# A nanobody against the GrpE protein homolog from Onchocerca

The surface covered by this nanobody was built mostly from the target's beta strands, with a little loop and helix alongside. It offered exposed hydrophobic side chains, backbone groups available for hydrogen bonding, and charged residues nearby. None of the designs here was ever made or assayed, so all structures and effects on binding are computed predictions.

Target sequence: FFFQVADILDLAVGAVKKEDLDNNASLKNLFEGLEMTRTVLQKTFVKHGLKQISPEGEKFDPVLHEAVFQIPKDQAKFESGRVAQVIKIGYALQNRPIRAAKVGVVQ

Starting nanobody: QVQLQESGGGLVQAGGSLRLSCAASGSNFSNYPMGWYRQAPGKQREFVAISYEGETYYAGSVKGRFTISRDNAKNTVYLQMNSLEPEDTAVYYCNVFRKGVSYWGQGTQVTVSA

A model of the two together, with the target as the first chain:
Amino acid sequence: FFFQVADILDLAVGAVKKEDLDNNASLKNLFEGLEMTRTVLQKTFVKHGLKQISPEGEKFDPVLHEAVFQIPKDQAKFESGRVAQVIKIGYALQNRPIRAAKVGVVQ
Amino acid sequence: QVQLQESGGGLVQAGGSLRLSCAASGSNFSNYPMGWYRQAPGKQREFVAISYEGETYYAGSVKGRFTISRDNAKNTVYLQMNSLEPEDTAVYYCNVFRKGVSYWGQGTQVTVSA
């Protein structure tokens, strides 16, 4: 439930092009409000022991990560067995994974 | 037994478009990643796009030109390829990624002429 809200906020922030902010004060105010909301949500998560799992470049760990596709080694910037891309951030509560990160893994 | 059948390949001029389809049979794959890879002559198979749980991800070389979509009722994944370039010439393979194992179709040839 709360992770869906976090995902939607990330999508909304990511939809804003930085060059558009310089030309539209109302859009800039909205973007800054969204960024602040995301920051408050993240701080609330941390306060309650919730940590993000965003493991780009780290060794693949089947406890924390769900592999959803593979990238060939010559297309990847990391060694075989490492996380090449995070497509959905995971979460752990007090070091226990609640939602694994969905990742592509280097072959 | 899982079977994947690609279709929609062919010859197209640079700047043109093609739409690839991949029908999956032998199981319901609505809950598994489905995607596309390609292999040019003399090269290793490379990742193109993936669709899983409403998320999509593209290789940098095709982002903005290719769009993956799926129809779970038909157990089918599509790849809309726009603004095709000669470098996109390859055999395109459909992929289902299930519990750490990739399943592949036989491939469909896409040839982009200058």

Numbering runs sequentially along each chain, with no antibody scheme applied. Each trial mutated the best design so far, called the template, and was compared with it. All mutations were in the nanobody.

At the outset, all three CDRs reached the target. The framework took part too: the binder's Tyr37 hydrogen bonded to the backbone of target Gln70, while its Phe47 rested on target Phe69 and made a backbone hydrogen bond to target Gln75.

## CDR2 and the surface around target Phe69 and Lys102

The first trial was Tyr52Ser, in CDR2. The tyrosine had lain against target Glu66, Val68 and Lys102 and hydrogen bonded to Glu66. Predicted binding was much weaker, and the variant could not be placed reliably on the target. In this setting, serine was probably too short to replace the ring's contacts.

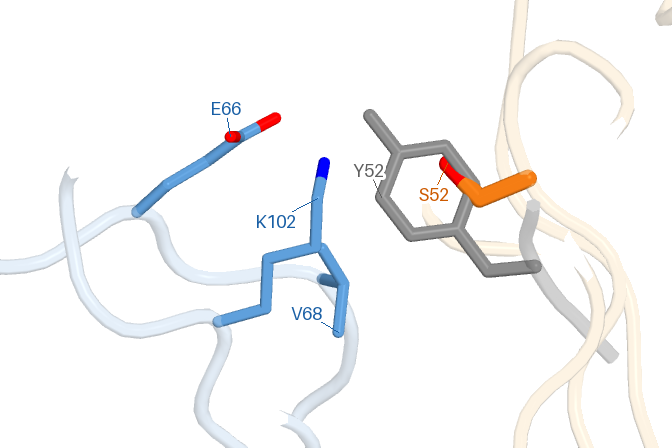
Tyr52Ser beside target Glu66, Val68 and Lys102, with the old side chain in gray, the new one in orange and target residues in blue. The close-ups each come from a single predicted structure, whose polar contacts are dashed; the discussion ignores those that don't recur across predictions.

Next door, Glu53Gly removed a side chain that had formed a salt bridge with target Lys102. The modelled interaction got weaker, and no dependable binding geometry emerged. Losing the charge pair with nothing to compensate was a plausible cause, though glycine may also have loosened the loop.

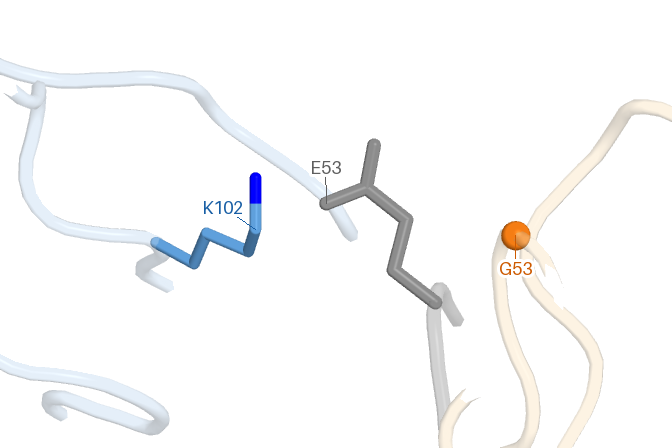
Glu53Gly with target Lys102.

Ile50Trp changed the CDR2 residue that sat against target Phe69. This variant was expected to be a far weaker binder, with its position on the target uncertain. Tryptophan is hydrophobic too, but its broad, rigid ring probably did not fit the space that isoleucine had filled.

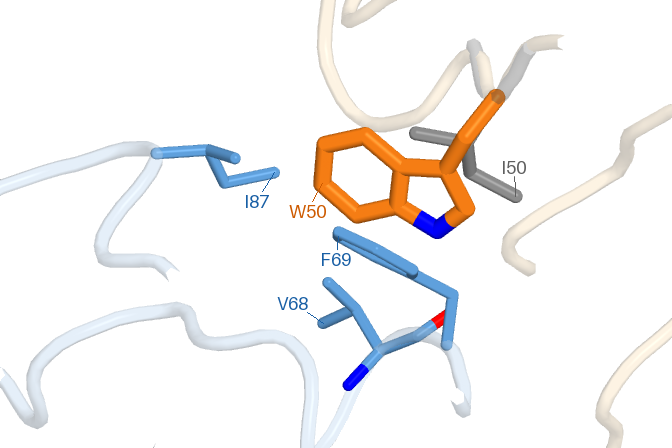
Ile50Trp, laid onto the template's pose, with target Val68, Phe69 and Ile87.

Glu53Val/Tyr57His/Phe97Tyr came next. Glu53 had paired with target Lys102, and Tyr57 had covered target Phe69, Gln85 and Ile87, hydrogen bonding to Gln85. Phe97, in CDR3, had lain along the target from Ala67 to Gln70. Predicted binding was much weaker, and the model settled on no clear arrangement. The lost charge, the smaller ring at 57 and the added hydroxyl at 97 could each have contributed. The starting design remained the template.

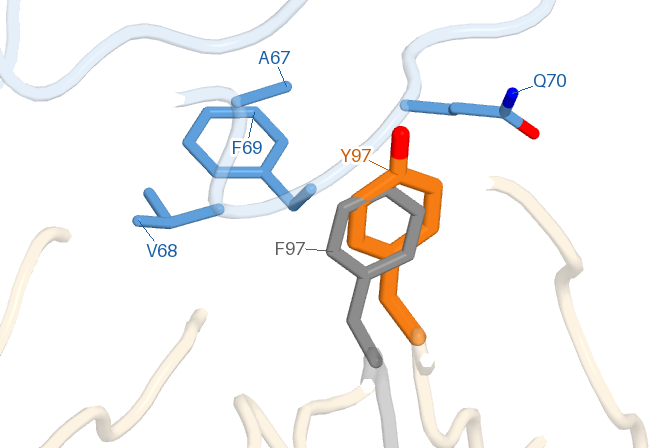
Phe97Tyr with target Ala67, Val68, Phe69 and Gln70.

## The CDRs around target Val68

Pro33Ser/Glu53Gly combined a CDR1 mutation with one already tried. Pro33 had touched target Val68, and Glu53 still held its salt bridge to target Lys102. The modelled interaction got stronger, and this became the template.

Ser33 hydrogen bonded to the backbone of target Val68, while Gly53 made no lasting contact. Since Glu53Gly alone had weakened predicted binding, the serine was what turned the result around. Proline has no hydrogen bond donor, so serine probably helped by satisfying a backbone group that proline could not. Whether removing Glu53 helped once Ser33 was present remained unknown.

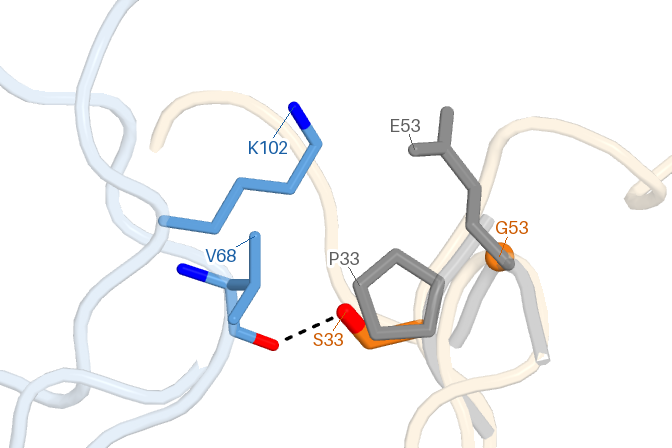
Pro33Ser/Glu53Gly with target Val68 and Lys102.

Tyr52Val/Phe97His replaced two aromatic residues. Tyr52 had hydrogen bonded to target Glu66 and leaned on Val68 and Lys102, while Phe97 had covered target Ala67 through Gln70. Predicted binding came out far weaker, with no trustworthy model of the complex. Both replacements offered less nonpolar surface near target Val68, a possible explanation that could not be pinned on either one.

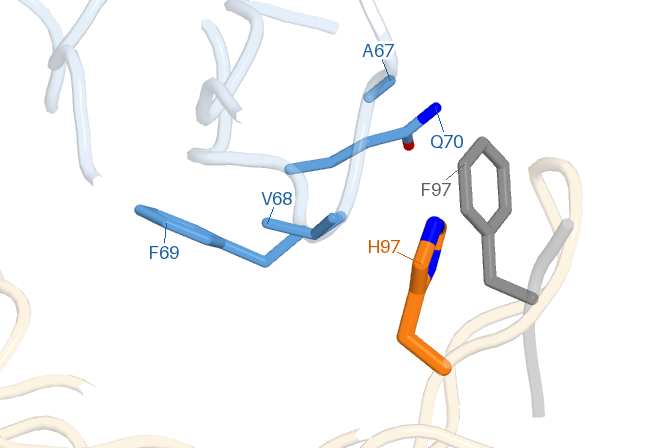
Phe97His with target Ala67, Val68, Phe69 and Gln70.

In Ile50Ser/Tyr52Phe, the affected contacts were those of Ile50 with target Phe69 and of Tyr52 with target Glu66, Val68 and Lys102. A much weaker binder was expected, and its placement was unresolved. Phenylalanine kept the ring but could not hydrogen bond to Glu66, and serine probably left Phe69 poorly covered.

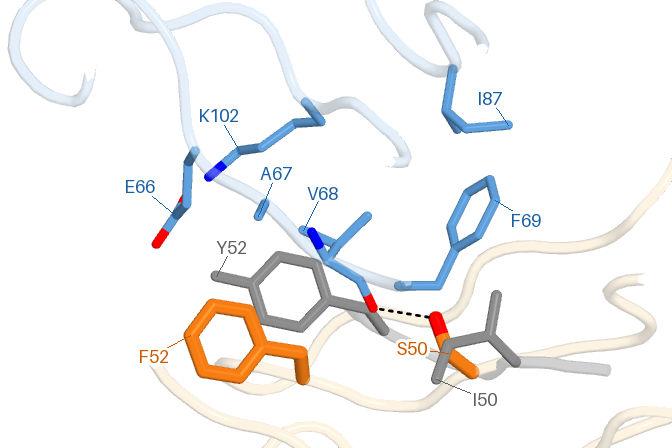
Ile50Ser/Tyr52Phe with target Glu66, Ala67, Val68, Phe69, Ile87 and Lys102.

Ile50Phe/Glu55Thr/Phe97Asp reached across the site. Ile50 had met target Phe69, and Phe97 the stretch from Ala67 to Gln70. Glu55, in CDR2, had rested against target Ile87 and Lys88, forming a salt bridge with the lysine. The modelled interaction got much weaker and lost its defined geometry. Crowding at 50, a missing charge at 55 and a carboxylate against nonpolar surface at 97 were all candidate causes.

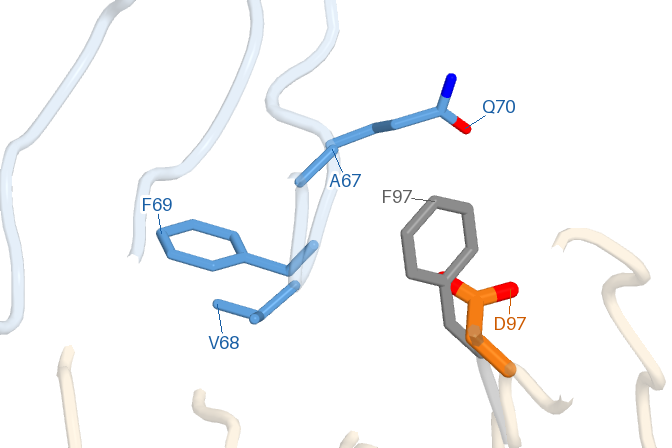
Phe97Asp, laid onto the template's pose, with target Ala67, Val68, Phe69 and Gln70.

Tyr52Gly/Tyr57Phe changed two CDR2 tyrosines. The first had contacted target Glu66, Val68 and Lys102, and the second target Phe69, Gln85 and Ile87. Predicted binding was far weaker, and the nanobody found no convincing position. Neither new side chain could hydrogen bond to Glu66 or Gln85 as the tyrosines had, and glycine may have made the loop too flexible. The Pro33Ser/Glu53Gly design stayed as the template.

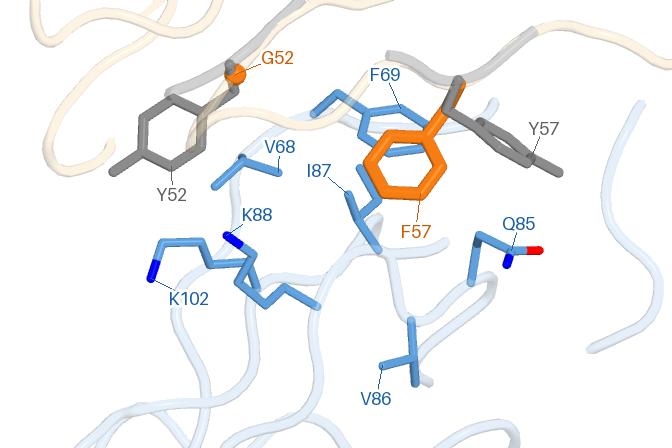
Tyr52Gly/Tyr57Phe, laid onto the template's pose, with target Val68, Phe69, Gln85, Val86, Ile87, Lys88 and Lys102.

## The CDR2 turn and its flanking strands

Gly54Glu added an acidic side chain at a position that had made no consistent contact with the target. The variant was expected to be a stronger binder and became the template. Glu54 only grazed target Leu11, which hardly explained the gain. An effect on loop shape, or a general attraction to the target's lysines, was possible but not shown.

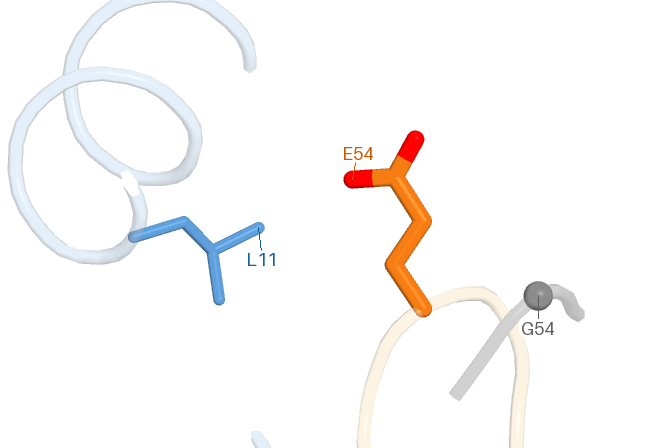
Gly54Glu with target Leu11.

Ile50Gln put a polar side chain where isoleucine had pressed against target Phe69. The modelled interaction became much weaker, leaving the binding mode in doubt. Glutamine is of broadly similar size, but its amide was probably costly to bury against an aromatic ring. Together with Ile50Trp, this suggested that both shape and hydrophobicity mattered here.

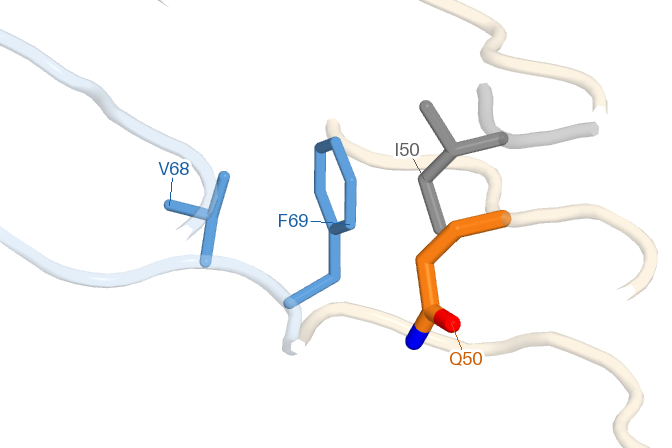
Ile50Gln with target Val68 and Phe69.

The next trial was Tyr52Ser/Tyr57Gly/Gly100Met. In this template, Tyr52 lay against target Val68, Ile87 and Lys102, without its earlier hydrogen bond to Glu66. Tyr57 covered target Phe69, Gln85 and Ile87 and hydrogen bonded to Gln85, while Gly100 in CDR3 had no regular partner. Predicted binding was stronger, and all three mutations were carried forward.

Ser52 kept contact with target Val68 and hydrogen bonded to Lys102 through both its backbone and its side chain. Gly57 only brushed target Gln85 and Ile87, as Met100 did target Ala67 and Gln70. Elsewhere, the binder's Glu46 gained contact with target Gln75, its Phe47 reached target Ile71, and its Glu55 regained the salt bridge to target Lys88.

Removing both bulky rings may have let the nanobody settle differently against the strands, although no single mutation could be credited. Tyr52Ser alone had sharply weakened predicted binding in the starting design, so its effect evidently depended on the residues around it.

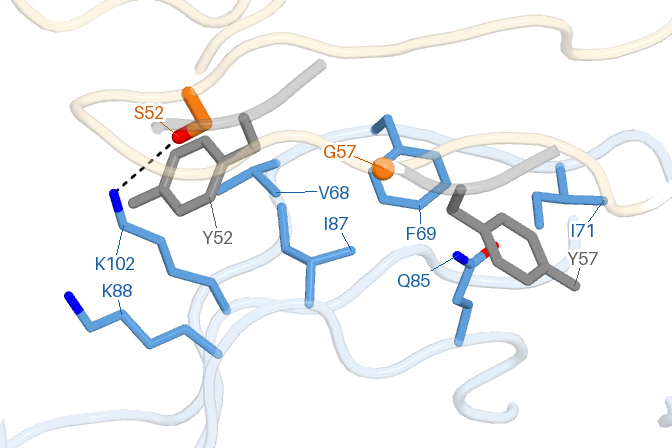
Tyr52Ser and Tyr57Gly with target Val68, Phe69, Ile71, Gln85, Ile87, Lys88 and Lys102.

## CDR2 and CDR3 across the target's strands

Ile50Val/Tyr58Gln/Phe97Asn followed. Ile50 had touched target Phe69, Tyr58 in CDR2 had made a backbone hydrogen bond to target Gln85, and Phe97 had spanned target Ala67 to Gln70. The result was expected to be a weaker binder. Val50 still met Phe69 and Gln58 kept the backbone bond, but Asn97 made only glancing contact with Val68. Loss of the phenyl ring was therefore the likeliest cause, though it was not tested alone.

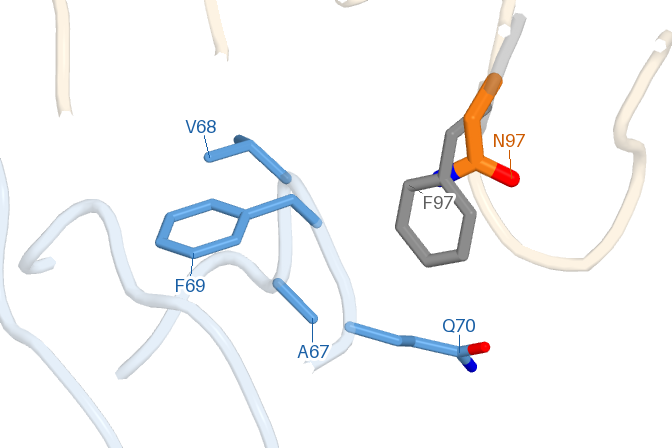
Phe97Asn with target Ala67, Val68, Phe69 and Gln70.

Glu55Gln/Tyr58His/Phe97Val revisited two of those positions, where Tyr58 had bonded to target Gln85 and Phe97 had covered target Ala67 to Gln70. Glu55 by now rested on target Ile87 and formed salt bridges with both Lys88 and Lys102. Predicted binding was much weaker, with no well-defined complex. Glutamine has glutamate's shape without its charge, and valine lacks phenylalanine's reach, so either could have been responsible. An effect of His58 could not be excluded.

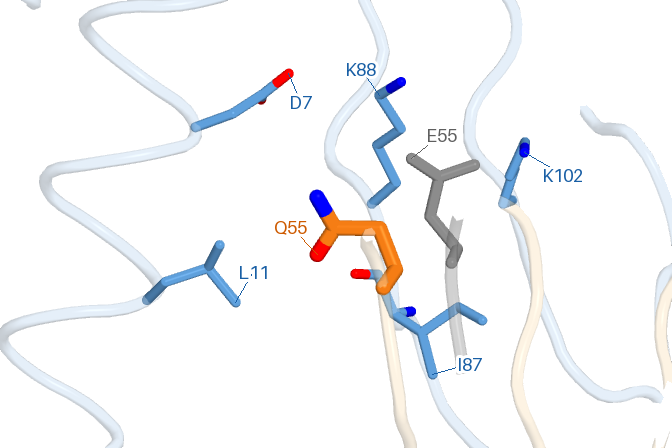
Glu55Gln with target Asp7, Leu11, Ile87, Lys88 and Lys102.

Ser33Phe/Ile50Thr/Ser52Lys altered the cluster around target Val68. Both serines had touched that valine, with Ser33 hydrogen bonding to its backbone and Ser52 to target Lys102. Ile50 had sat on target Phe69. The modelled interaction got far weaker, and the docking became uncertain. Phe33 could not supply the serine's hydrogen bond, Thr50 was smaller and more polar, and Lys52 may have been repelled by target Lys102.

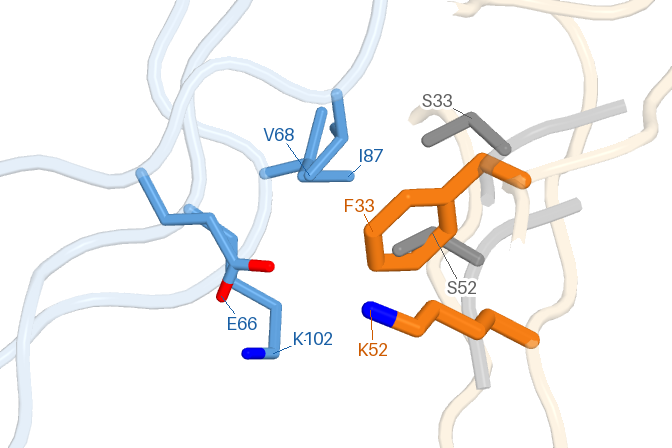
Ser33Phe and Ser52Lys with target Glu66, Val68, Ile87 and Lys102.

Ile50Tyr/Ser52Tyr introduced rings where Ile50 had met target Phe69 and Ser52 had engaged target Val68 and Lys102. A much weaker binder was expected, and no reliable placement was found. Tyr50 may have crowded the site, as Trp50 seemed to. Tyrosine at 52 had suited earlier templates, but perhaps no longer fitted this one.

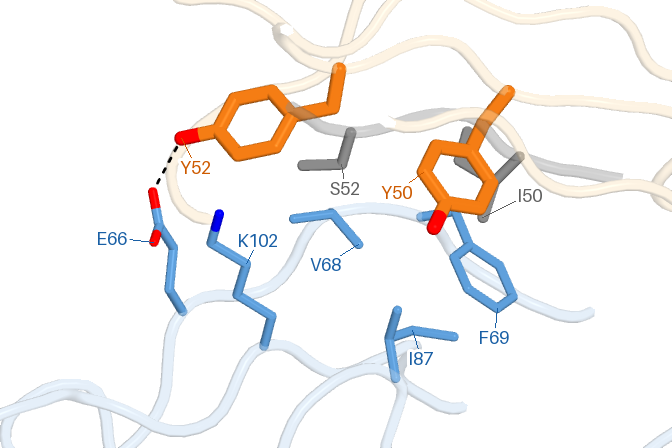
Ile50Tyr/Ser52Tyr with target Glu66, Val68, Phe69, Ile87 and Lys102.

Ser52Trp changed just the serine that touched target Val68 and hydrogen bonded to Lys102. Predicted binding was far weaker, and the nanobody's position was again unclear. The large indole probably disrupted the close approach to Lys102 that serine had allowed.

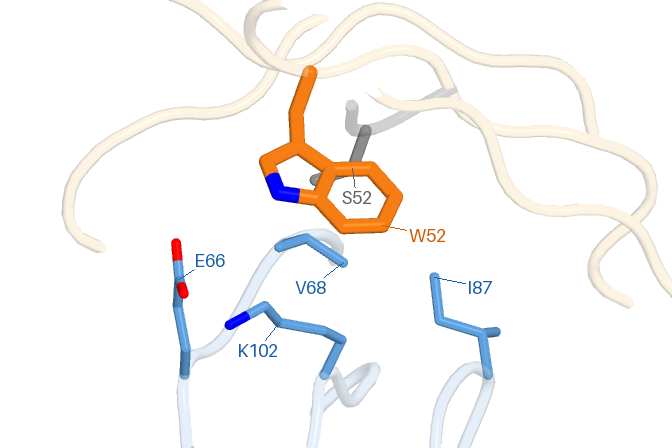
Ser52Trp with target Glu66, Val68, Ile87 and Lys102.

## The whole interface

The best design overall carried Pro33Ser/Tyr52Ser/Glu53Gly/Gly54Glu/Tyr57Gly/Gly100Met. Its predicted binding was much stronger than that of the starting nanobody, and its interface was modelled with confidence.

Final nanobody: QVQLQESGGGLVQAGGSLRLSCAASGSNFSNYSMGWYRQAPGKQREFVAISSGEETGYAGSVKGRFTISRDNAKNTVYLQMNSLEPEDTAVYYCNVFRKMVSYWGQGTQVTVSA

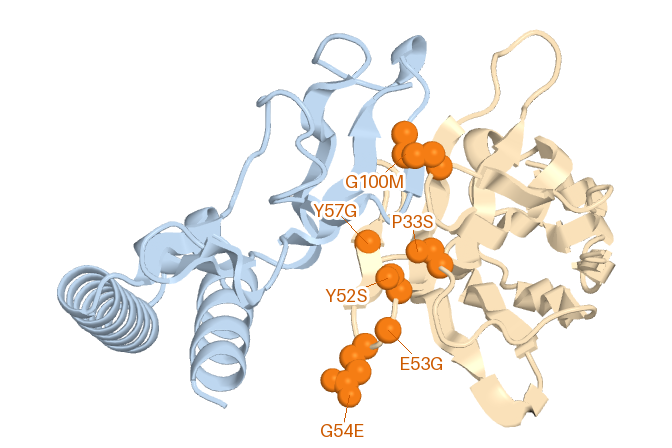
The final complex, with the target in pale blue, the binder in pale orange and side chains that differ from the start as orange spheres.

The predictions favored hydrophobic cover over the target from Ala67 to Ile71, especially Phe69, supplied by the binder's Phe47, Ile50 and Phe97. Position 50 suited a medium-sized aliphatic side chain, with tryptophan and glutamine each strongly disfavored. Every variant lacking Phe97 had weaker predicted binding, although all of them carried other mutations.

Around that patch, the models favored hydrogen bonds involving backbone groups. Binder Ser33 and Tyr37 reached the backbone of target Val68 and Gln70, and the backbone of binder Phe47 and Tyr58 engaged target Gln75 and Gln85. Target Lys88 and Lys102 were matched by an acidic residue, Glu55, with Ser52 also bonding to Lys102. Serine at 52 was favored only in the later background that included Gly57, and Glu54 helped for reasons the contacts left unclear.

The changes to avoid, by these predictions, were bulky or polar residues at 50 and a large ring at 52 once CDR2 had been trimmed. With less certainty, they also argued against losing the hydroxyl at 33, the charge at 55 or the phenyl ring at 97.